# Minibinder replacements against Helicobacter acylphosphatase

An isoleucine flanked by a proline and a lysine marked the loop at one side of the chosen site on Helicobacter acylphosphatase. A 65-residue minibinder lay across this loop and the neighbouring helices.

Target sequence: MIKTLKIKVTGKVQGVGYRKFSKAKADALKITGWSKNLSDGSVEIYAQGDGVHLENFLSLLKTGPIKAQVEDVKFETIADQNFSHFEILE

Starting binder: MSEEDEDEGEYTEDEKLGELLFDILAAAMIALSSKNPEIRRKAKMLKDALFALIYIVKKRYEEAQ

The two are predicted to dock like this:
């Protein structure tokens, strides 16, 4: 079942390669959407894909790349959107 | 030059190991969709072990900072 999640990642998650990490893992799991650094220091991610792959993606996000210190990953299911690929937004 | 230029120099041993472990982990996660239940079960065991290894690598990196 295809779902779309709005995700907010908090912690030491900017300047540590988090968005590159999220794109690489999203591509591997056939997840589309985007990741963006927010001004409050968090990373916002919209992720659309199969529910099982999204569960795996969330687990990866909770870990983060080696340099990251992830404190929390919050998410909510939102209405499906049109994404063709996963991209890093600036 | 790019705006993702933070710490994009030489990778440490822990960063190189982490990258490899995450690649293997992603493959294990894909294998969780196998039609073979034995493969799914082994993939789950591998996934759990790889997360544990990655946790150890992260802790070592953090202690070295």
């Amino acid at each position: 079942m295809i779902k779309t999640l709005k995700i907010k990642v908090t912690g030491k998650v900017q300047g540590v390669g988090y968005r590159k990490f999220s794109k690489a893992k999203a591509d591997a799991l056939k997840i589309t959407g985007w990741s963006k650094n927010l001004s409050d220091g968090s990373v916002e991610i919209y992720a659309q894909g199969d529910g099982v792959h999204l569960e795996n993606f969330l687990s990866l996000l909770k870990t983060g790349p080696i340099k990251a210190q992830v404190e929390d990953v919050k998410f909510e299911t939102i209405a499906d959107q049109n994404f063709s690929h996963f991209e890093i937004l600036e | 030059m790019s705006e993702e230029d933070e710490d994009e120099g030489e990778y440490t041993e822990d960063e190189k190991l982490g990258e490899l472990l995450f690649d293997i982990l992603a493959a294990a996660m894909i294998a969780l969709s196998s039609k073979n239940p034995e493969i799914r079960r082994k993939a789950k065991m591998l996934k759990d072990a790889l997360f544990a290894l990655i946790y150890i690598v992260k802790k070592r990196y953090e202690e070295a900072q």

All structures and all effects on binding were computational predictions, not experimental measurements.

At the start, F22, L25 and M29 of the binder's first helix gathered around target L60, while D23 formed a salt bridge with target K25. From the second helix, V57, K58 and Y61 lay against target I66, and K58 also hydrogen-bonded to the surrounding backbone. Binder D7 and E15 paired with target K67.

Each mutant was made from, and compared with, the best design so far, called the template. Residues belong to the binder unless marked as the target's.

## 1. E6N, S33E

The mutant carrying E6N and S33E ranked better and became the template. In the first helix, S33 had only grazed target H53, whereas the longer glutamate lay against it and formed a hydrogen bond. Loop position 6 had no lasting contact before or after, so S33E was the likelier cause, though it was not tested alone.

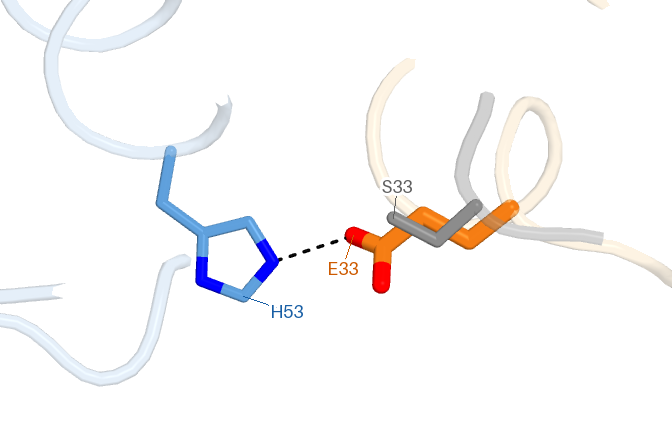
S33E beside target H53, with the old side chain gray, the new one orange and the target's residues blue. In every panel, a dashed line is a polar contact in that particular model; the discussion ignores those that don't recur across predictions.

## 2. E8N, E10P, I30L

Adding E8N, E10P and I30L improved the ranking, and all three were kept. Neither loop position held on to the target. In the first helix, I30 had brushed target A28 and L29, while leucine settled against target L29 and H53. Branching farther from the backbone may have suited this patch, although the loop replacements could also have contributed.

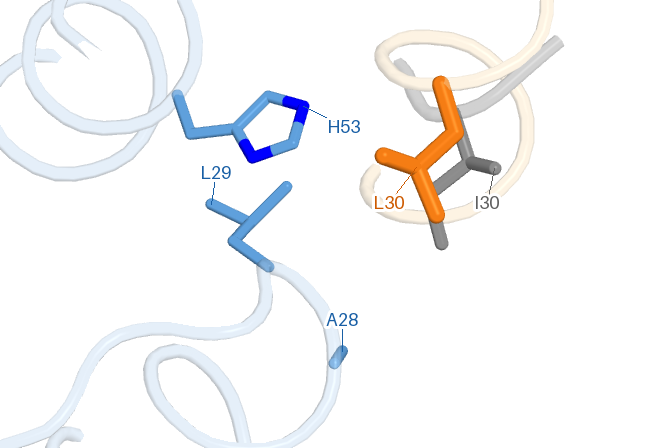
I30L with target A28, L29 and H53.

## 3. E3Q, D14Q, E33R

Together, E3Q, D14Q and E33R ranked worse and were dropped. R33 formed a salt bridge with target D50 and leaned on target V52 and H53, but the hydrogen bond to that histidine disappeared. Position 3 lost a faint contact with target G17, and position 14 still skimmed target I66. The new salt bridge apparently did not offset the combined costs.

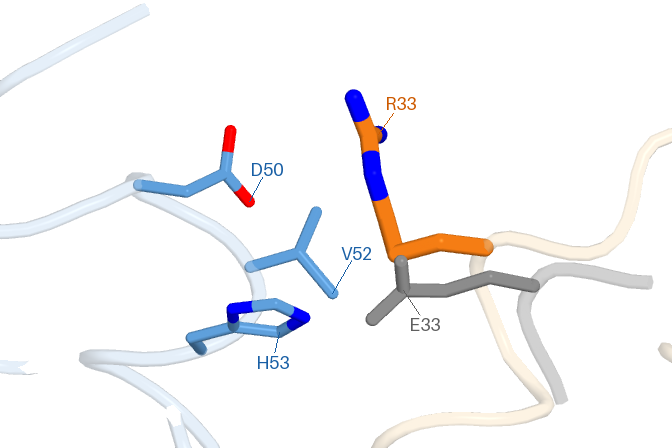
E33R with target D50, V52 and H53.

## 4. I54L, Y61M

The second-helix replacements I54L and Y61M ranked far worse, leaving the template unchanged. Y61 had covered target I66 and K67, but methionine reached only the isoleucine. Position 54 lost its light touch on target T63, while F22 gained contact with target I66. Loss of the broad aromatic ring, the altered shape at 54, or both could have been responsible.

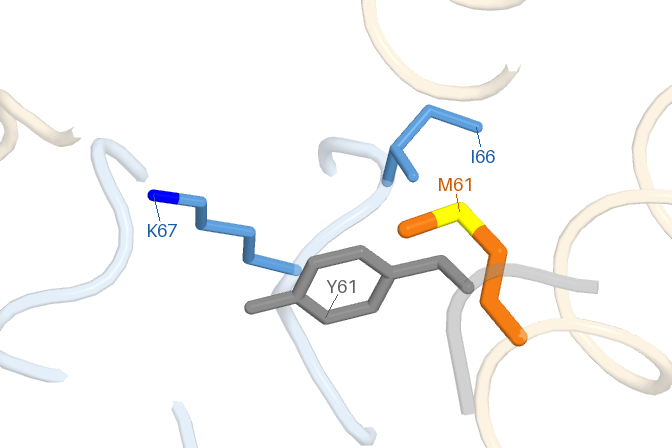
Y61M with target I66 and K67.

## 5. V57F

On its own, V57F ranked worse and was not kept. Valine in the second helix had rested against target I66, which the larger phenylalanine hardly touched. Although F22 picked up target P65, the ring at 57 probably fitted less neatly than a compact side chain.

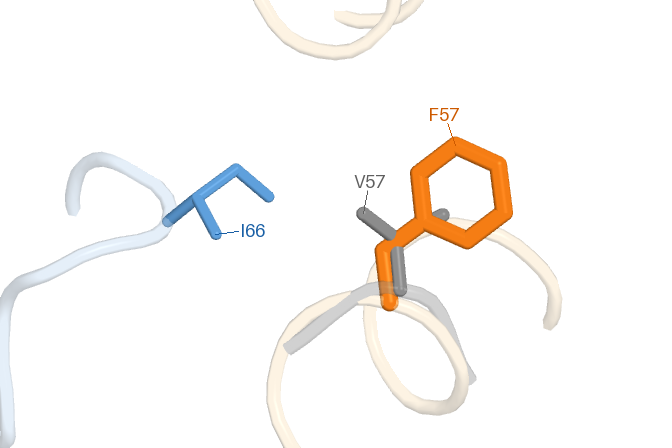
V57F beside target I66.

## 6. I54W

With I54W, the design ranked far worse and was discarded. I54 had made only glancing contact with target T63 and I66, yet the mutant could not be placed reliably on the target. A lightly contacting residue can still occupy a tight space, and tryptophan may have been too large for this one.

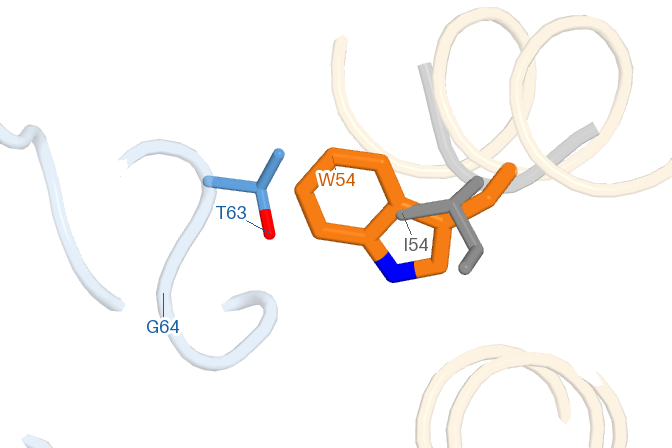
I54W with target T63 and G64.

## 7. F22W, I54L

Pairing F22W with I54L gave a far worse ranking, so the template stayed. F22 had nestled among target F21, K25, L60 and T63, and the mutant had no dependable binding arrangement. The larger ring may have overfilled that space. However, I54L had also been present in mutant 4, and its own effect remained unresolved.

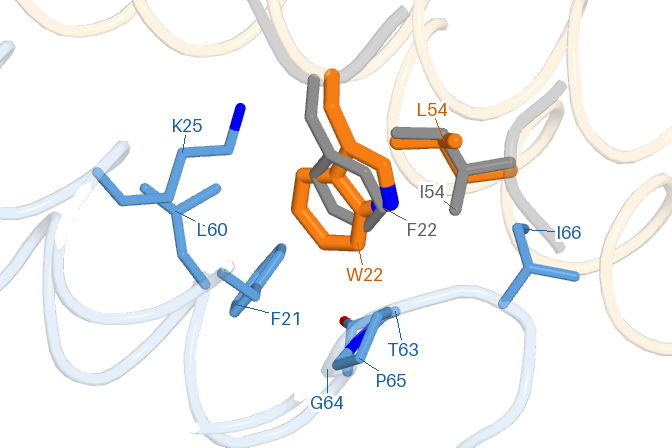
F22W and I54L with target F21, K25, L60, T63, G64, P65 and I66.

## 8. D7G, E63A

D7G and E63A left the ranking about the same and were not adopted. Glycine removed the salt bridge from the binder's loop to target K67, while position 63 had no stable contact in either form. The bridge may have mattered little because exposed charges are well solvated by water and E15 offered the lysine another partner.

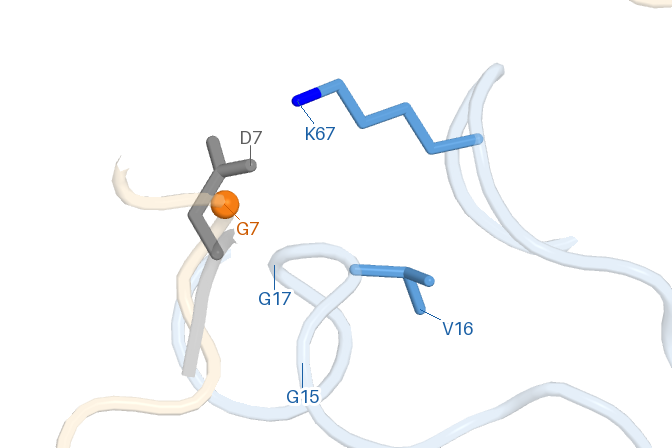
D7G with target G15, V16, G17 and K67.

## 9. G9E, G18L

The G9E, G18L mutant ranked far worse and was set aside. Loop position 9 remained unengaged. In the first helix, leucine pressed on target I66, which G18 had only brushed. E15 shifted its packing from target K67 to target I66, and V57 lost its hold on that isoleucine. Glycine had plausibly left room for the target loop, so filling the gap disturbed the neighbours, though G9E could not be excluded.

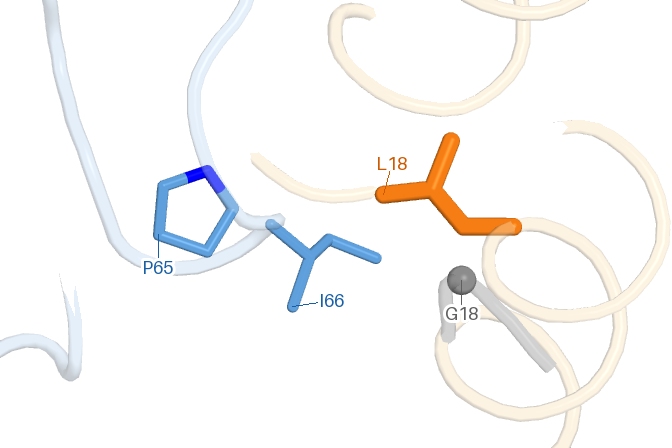
G18L with target P65 and I66.

## 10. K58N

The single replacement K58N ranked far worse and was rejected. Lysine had laid its side chain along target T63 and I66 and hydrogen-bonded to the backbone of target T63, G64, P65 and A68. With asparagine, the binder's placement became uncertain. A short, neutral amide presumably could not substitute for a long side chain delivering positive charge to backbone carbonyls.

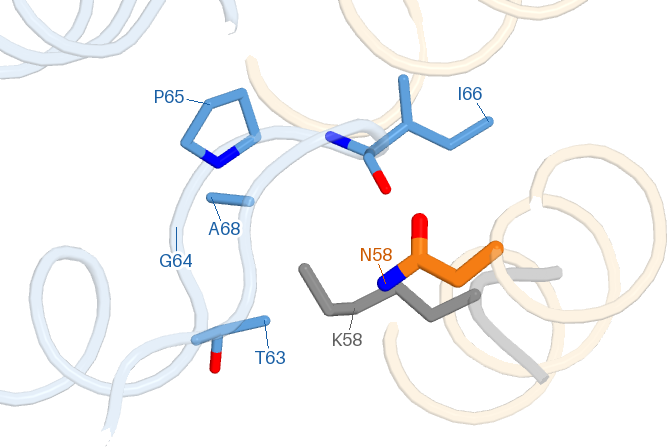
K58N with target T63, G64, P65, I66 and A68.

## 11. A26G

A26G ranked worse than the template, which kept its alanine. Removing the methyl group ended the light contacts with target A28 and L29. Glycine may have left a small cavity, and its flexibility may also have loosened the first helix.

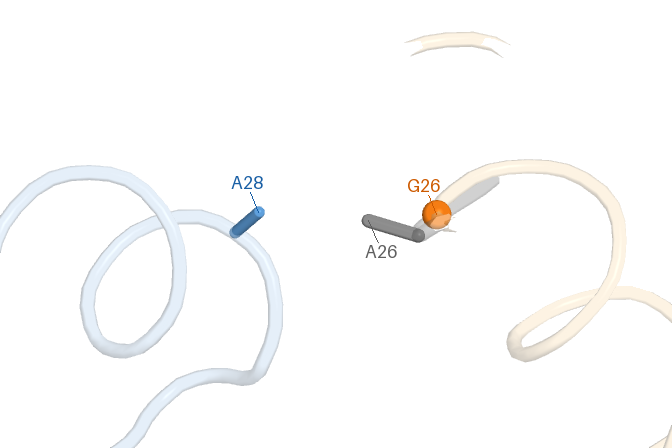
A26G beside target A28.

## 12. N6F, D14V, Y61F

N6F, D14V and Y61F produced a worse ranking, and none was retained. In the template, N6 had skimmed target G15, G17 and R19, but F6 found no regular partner. Position 14 still grazed target I66, F61 preserved the packing against target I66 and K67, and E19 gained a salt bridge with target K20. These contacts did not clearly explain the decline.

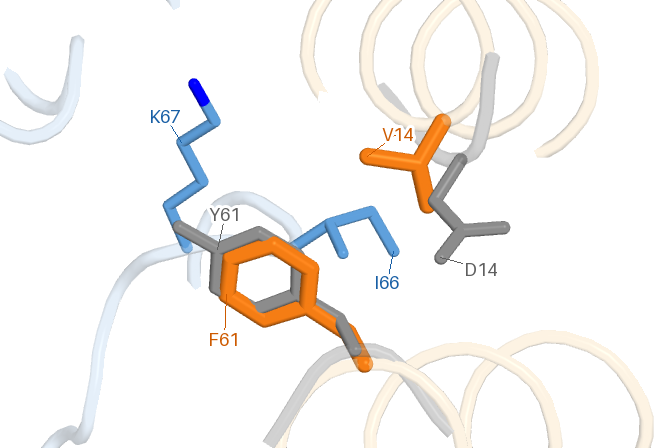
Y61F and D14V with target I66 and K67.

## 13. N6D, R40A, A64S

The combination of N6D, R40A and A64S ranked about level with the template and was not carried forward. Aspartate kept the faint contacts with target G15, G17 and R19. Second-helix positions 40 and 64 had no persistent contact either way, consistent with the neutral result.

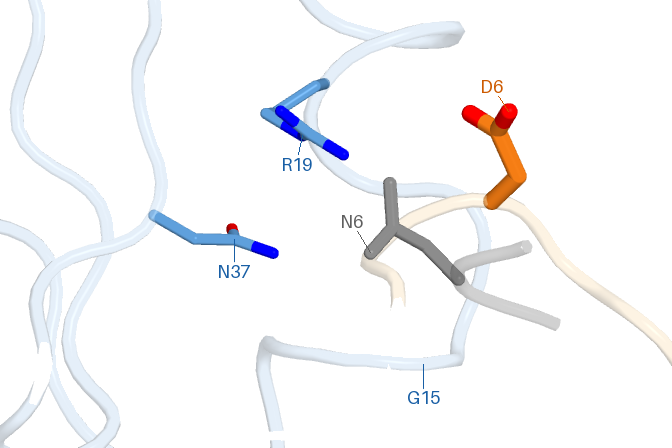
N6D with target G15, R19 and N37.

## 14. E15Y, Y61G

Introducing E15Y and Y61G made the design rank far worse, and both were dropped. E15 had lain against target K67 and paired with its charge, while Y61 had spanned target I66 and K67. The mutant yielded no trustworthy complex. Removing both the charge and the ring probably left the target loop poorly supported, but their shares could not be separated.

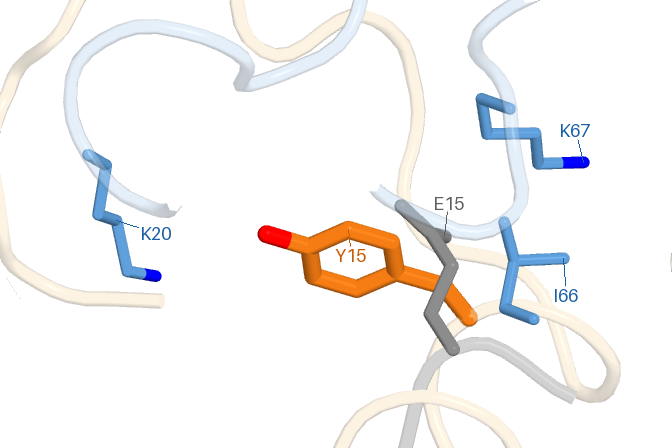
E15Y with target K20, I66 and K67.

## 15. D7G, P10E, E63A

With D7G, P10E and E63A, the ranking hardly moved, so the template stood. Positions 10 and 63 stayed unengaged, and both D7 and E15 lost their salt bridges to target K67. Extending the result of mutant 8, this suggested that charge pairing with that lysine contributed little.

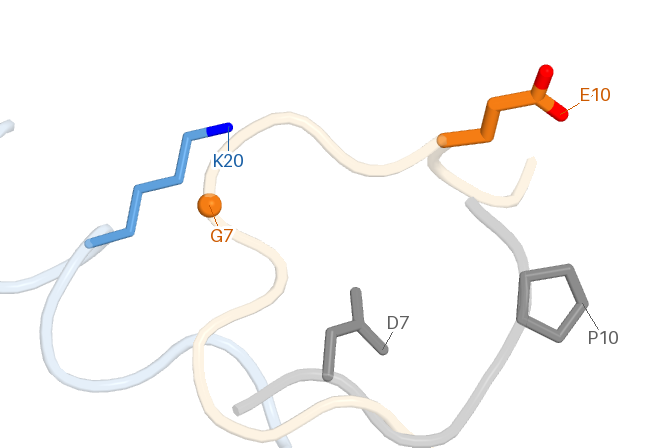
D7G and P10E with target K20, the old binder laid onto the new pose.

## 16. N6V, G9S, D14E

N6V, G9S and D14E ranked much like the template and were not taken up. Position 6 lost its faint contacts, S9 brushed target K67, and position 14 still skimmed target I66, against which E15 now also rested. These mostly peripheral changes seemed either to be minor or to cancel out.

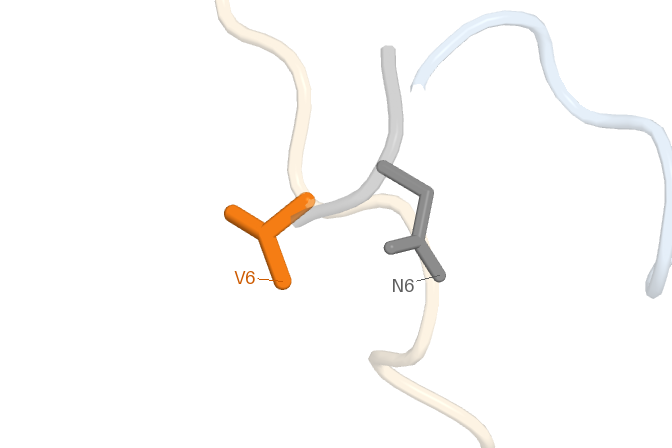
N6V, with the old binder laid onto the new pose and no target residue near enough to draw.

## 17. A26V

A26V ranked better and was carried forward. Valine kept light contact with target A28 and L29 and extended it to target K25 and L60. Elsewhere, D5 gained a salt bridge with target R19. The progression from glycine through alanine to valine suggested that a little more hydrophobic volume filled a gap against the target's helices.

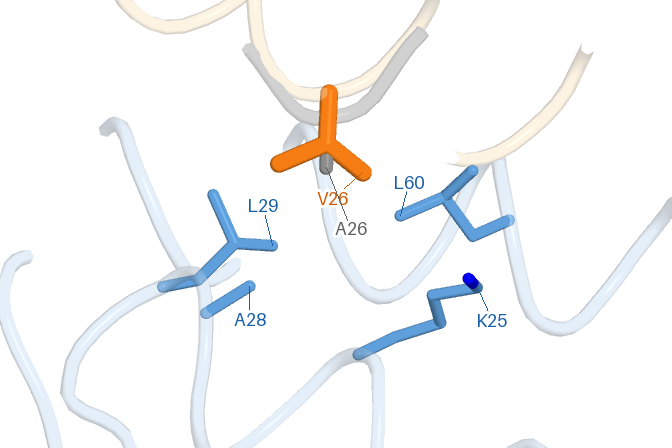
A26V with target K25, A28, L29 and L60.

## Final design

Mutant 17 was the best overall, carrying E6N, E8N, E10P, A26V, I30L and S33E. It ranked far better than the start, and its interface was predicted with confidence.

Final binder: MSEEDNDNGPYTEDEKLGELLFDILVAAMLALESKNPEIRRKAKMLKDALFALIYIVKKRYEEAQ

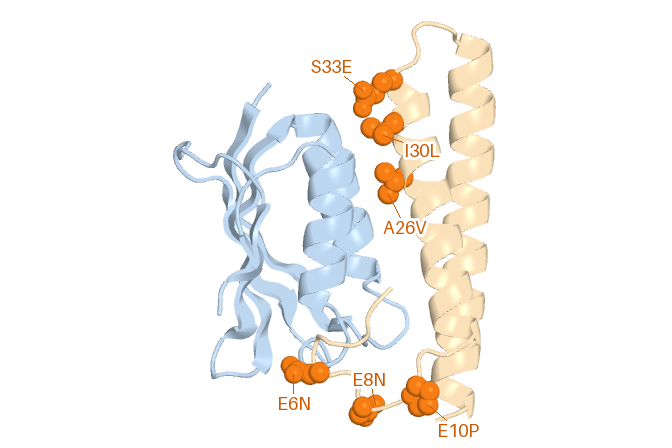
The final complex, with the target pale blue, the binder pale orange and side chains that differ from the start as orange spheres.

## What the target wanted from a binder

Along the target's helices, the predictions favored a hydrophobic face of F22, L25, V26, M29 and L30 over the patch around target L29 and L60. At its edges, D23 paired with target K25 and E33 hydrogen-bonded to target H53. Of the gains, only valine at 26 was isolated, and positions 23, 25 and 29 were never varied.

Around target I66, the predictions favored a long, positive K58 reaching the backbone, a compact V57 and isoleucine at 54. Combined replacements also pointed, less firmly, to glycine at 18 and an aromatic ring at 61. E15 lay against target K67, although salt bridges to that lysine appeared dispensable.

The models argued against large rings at 54 and 57, and possibly against tryptophan at 22, as well as against asparagine at 58 and glycine at 26. Added contacts were no sure guide, since several mutants gained one and still ranked worse.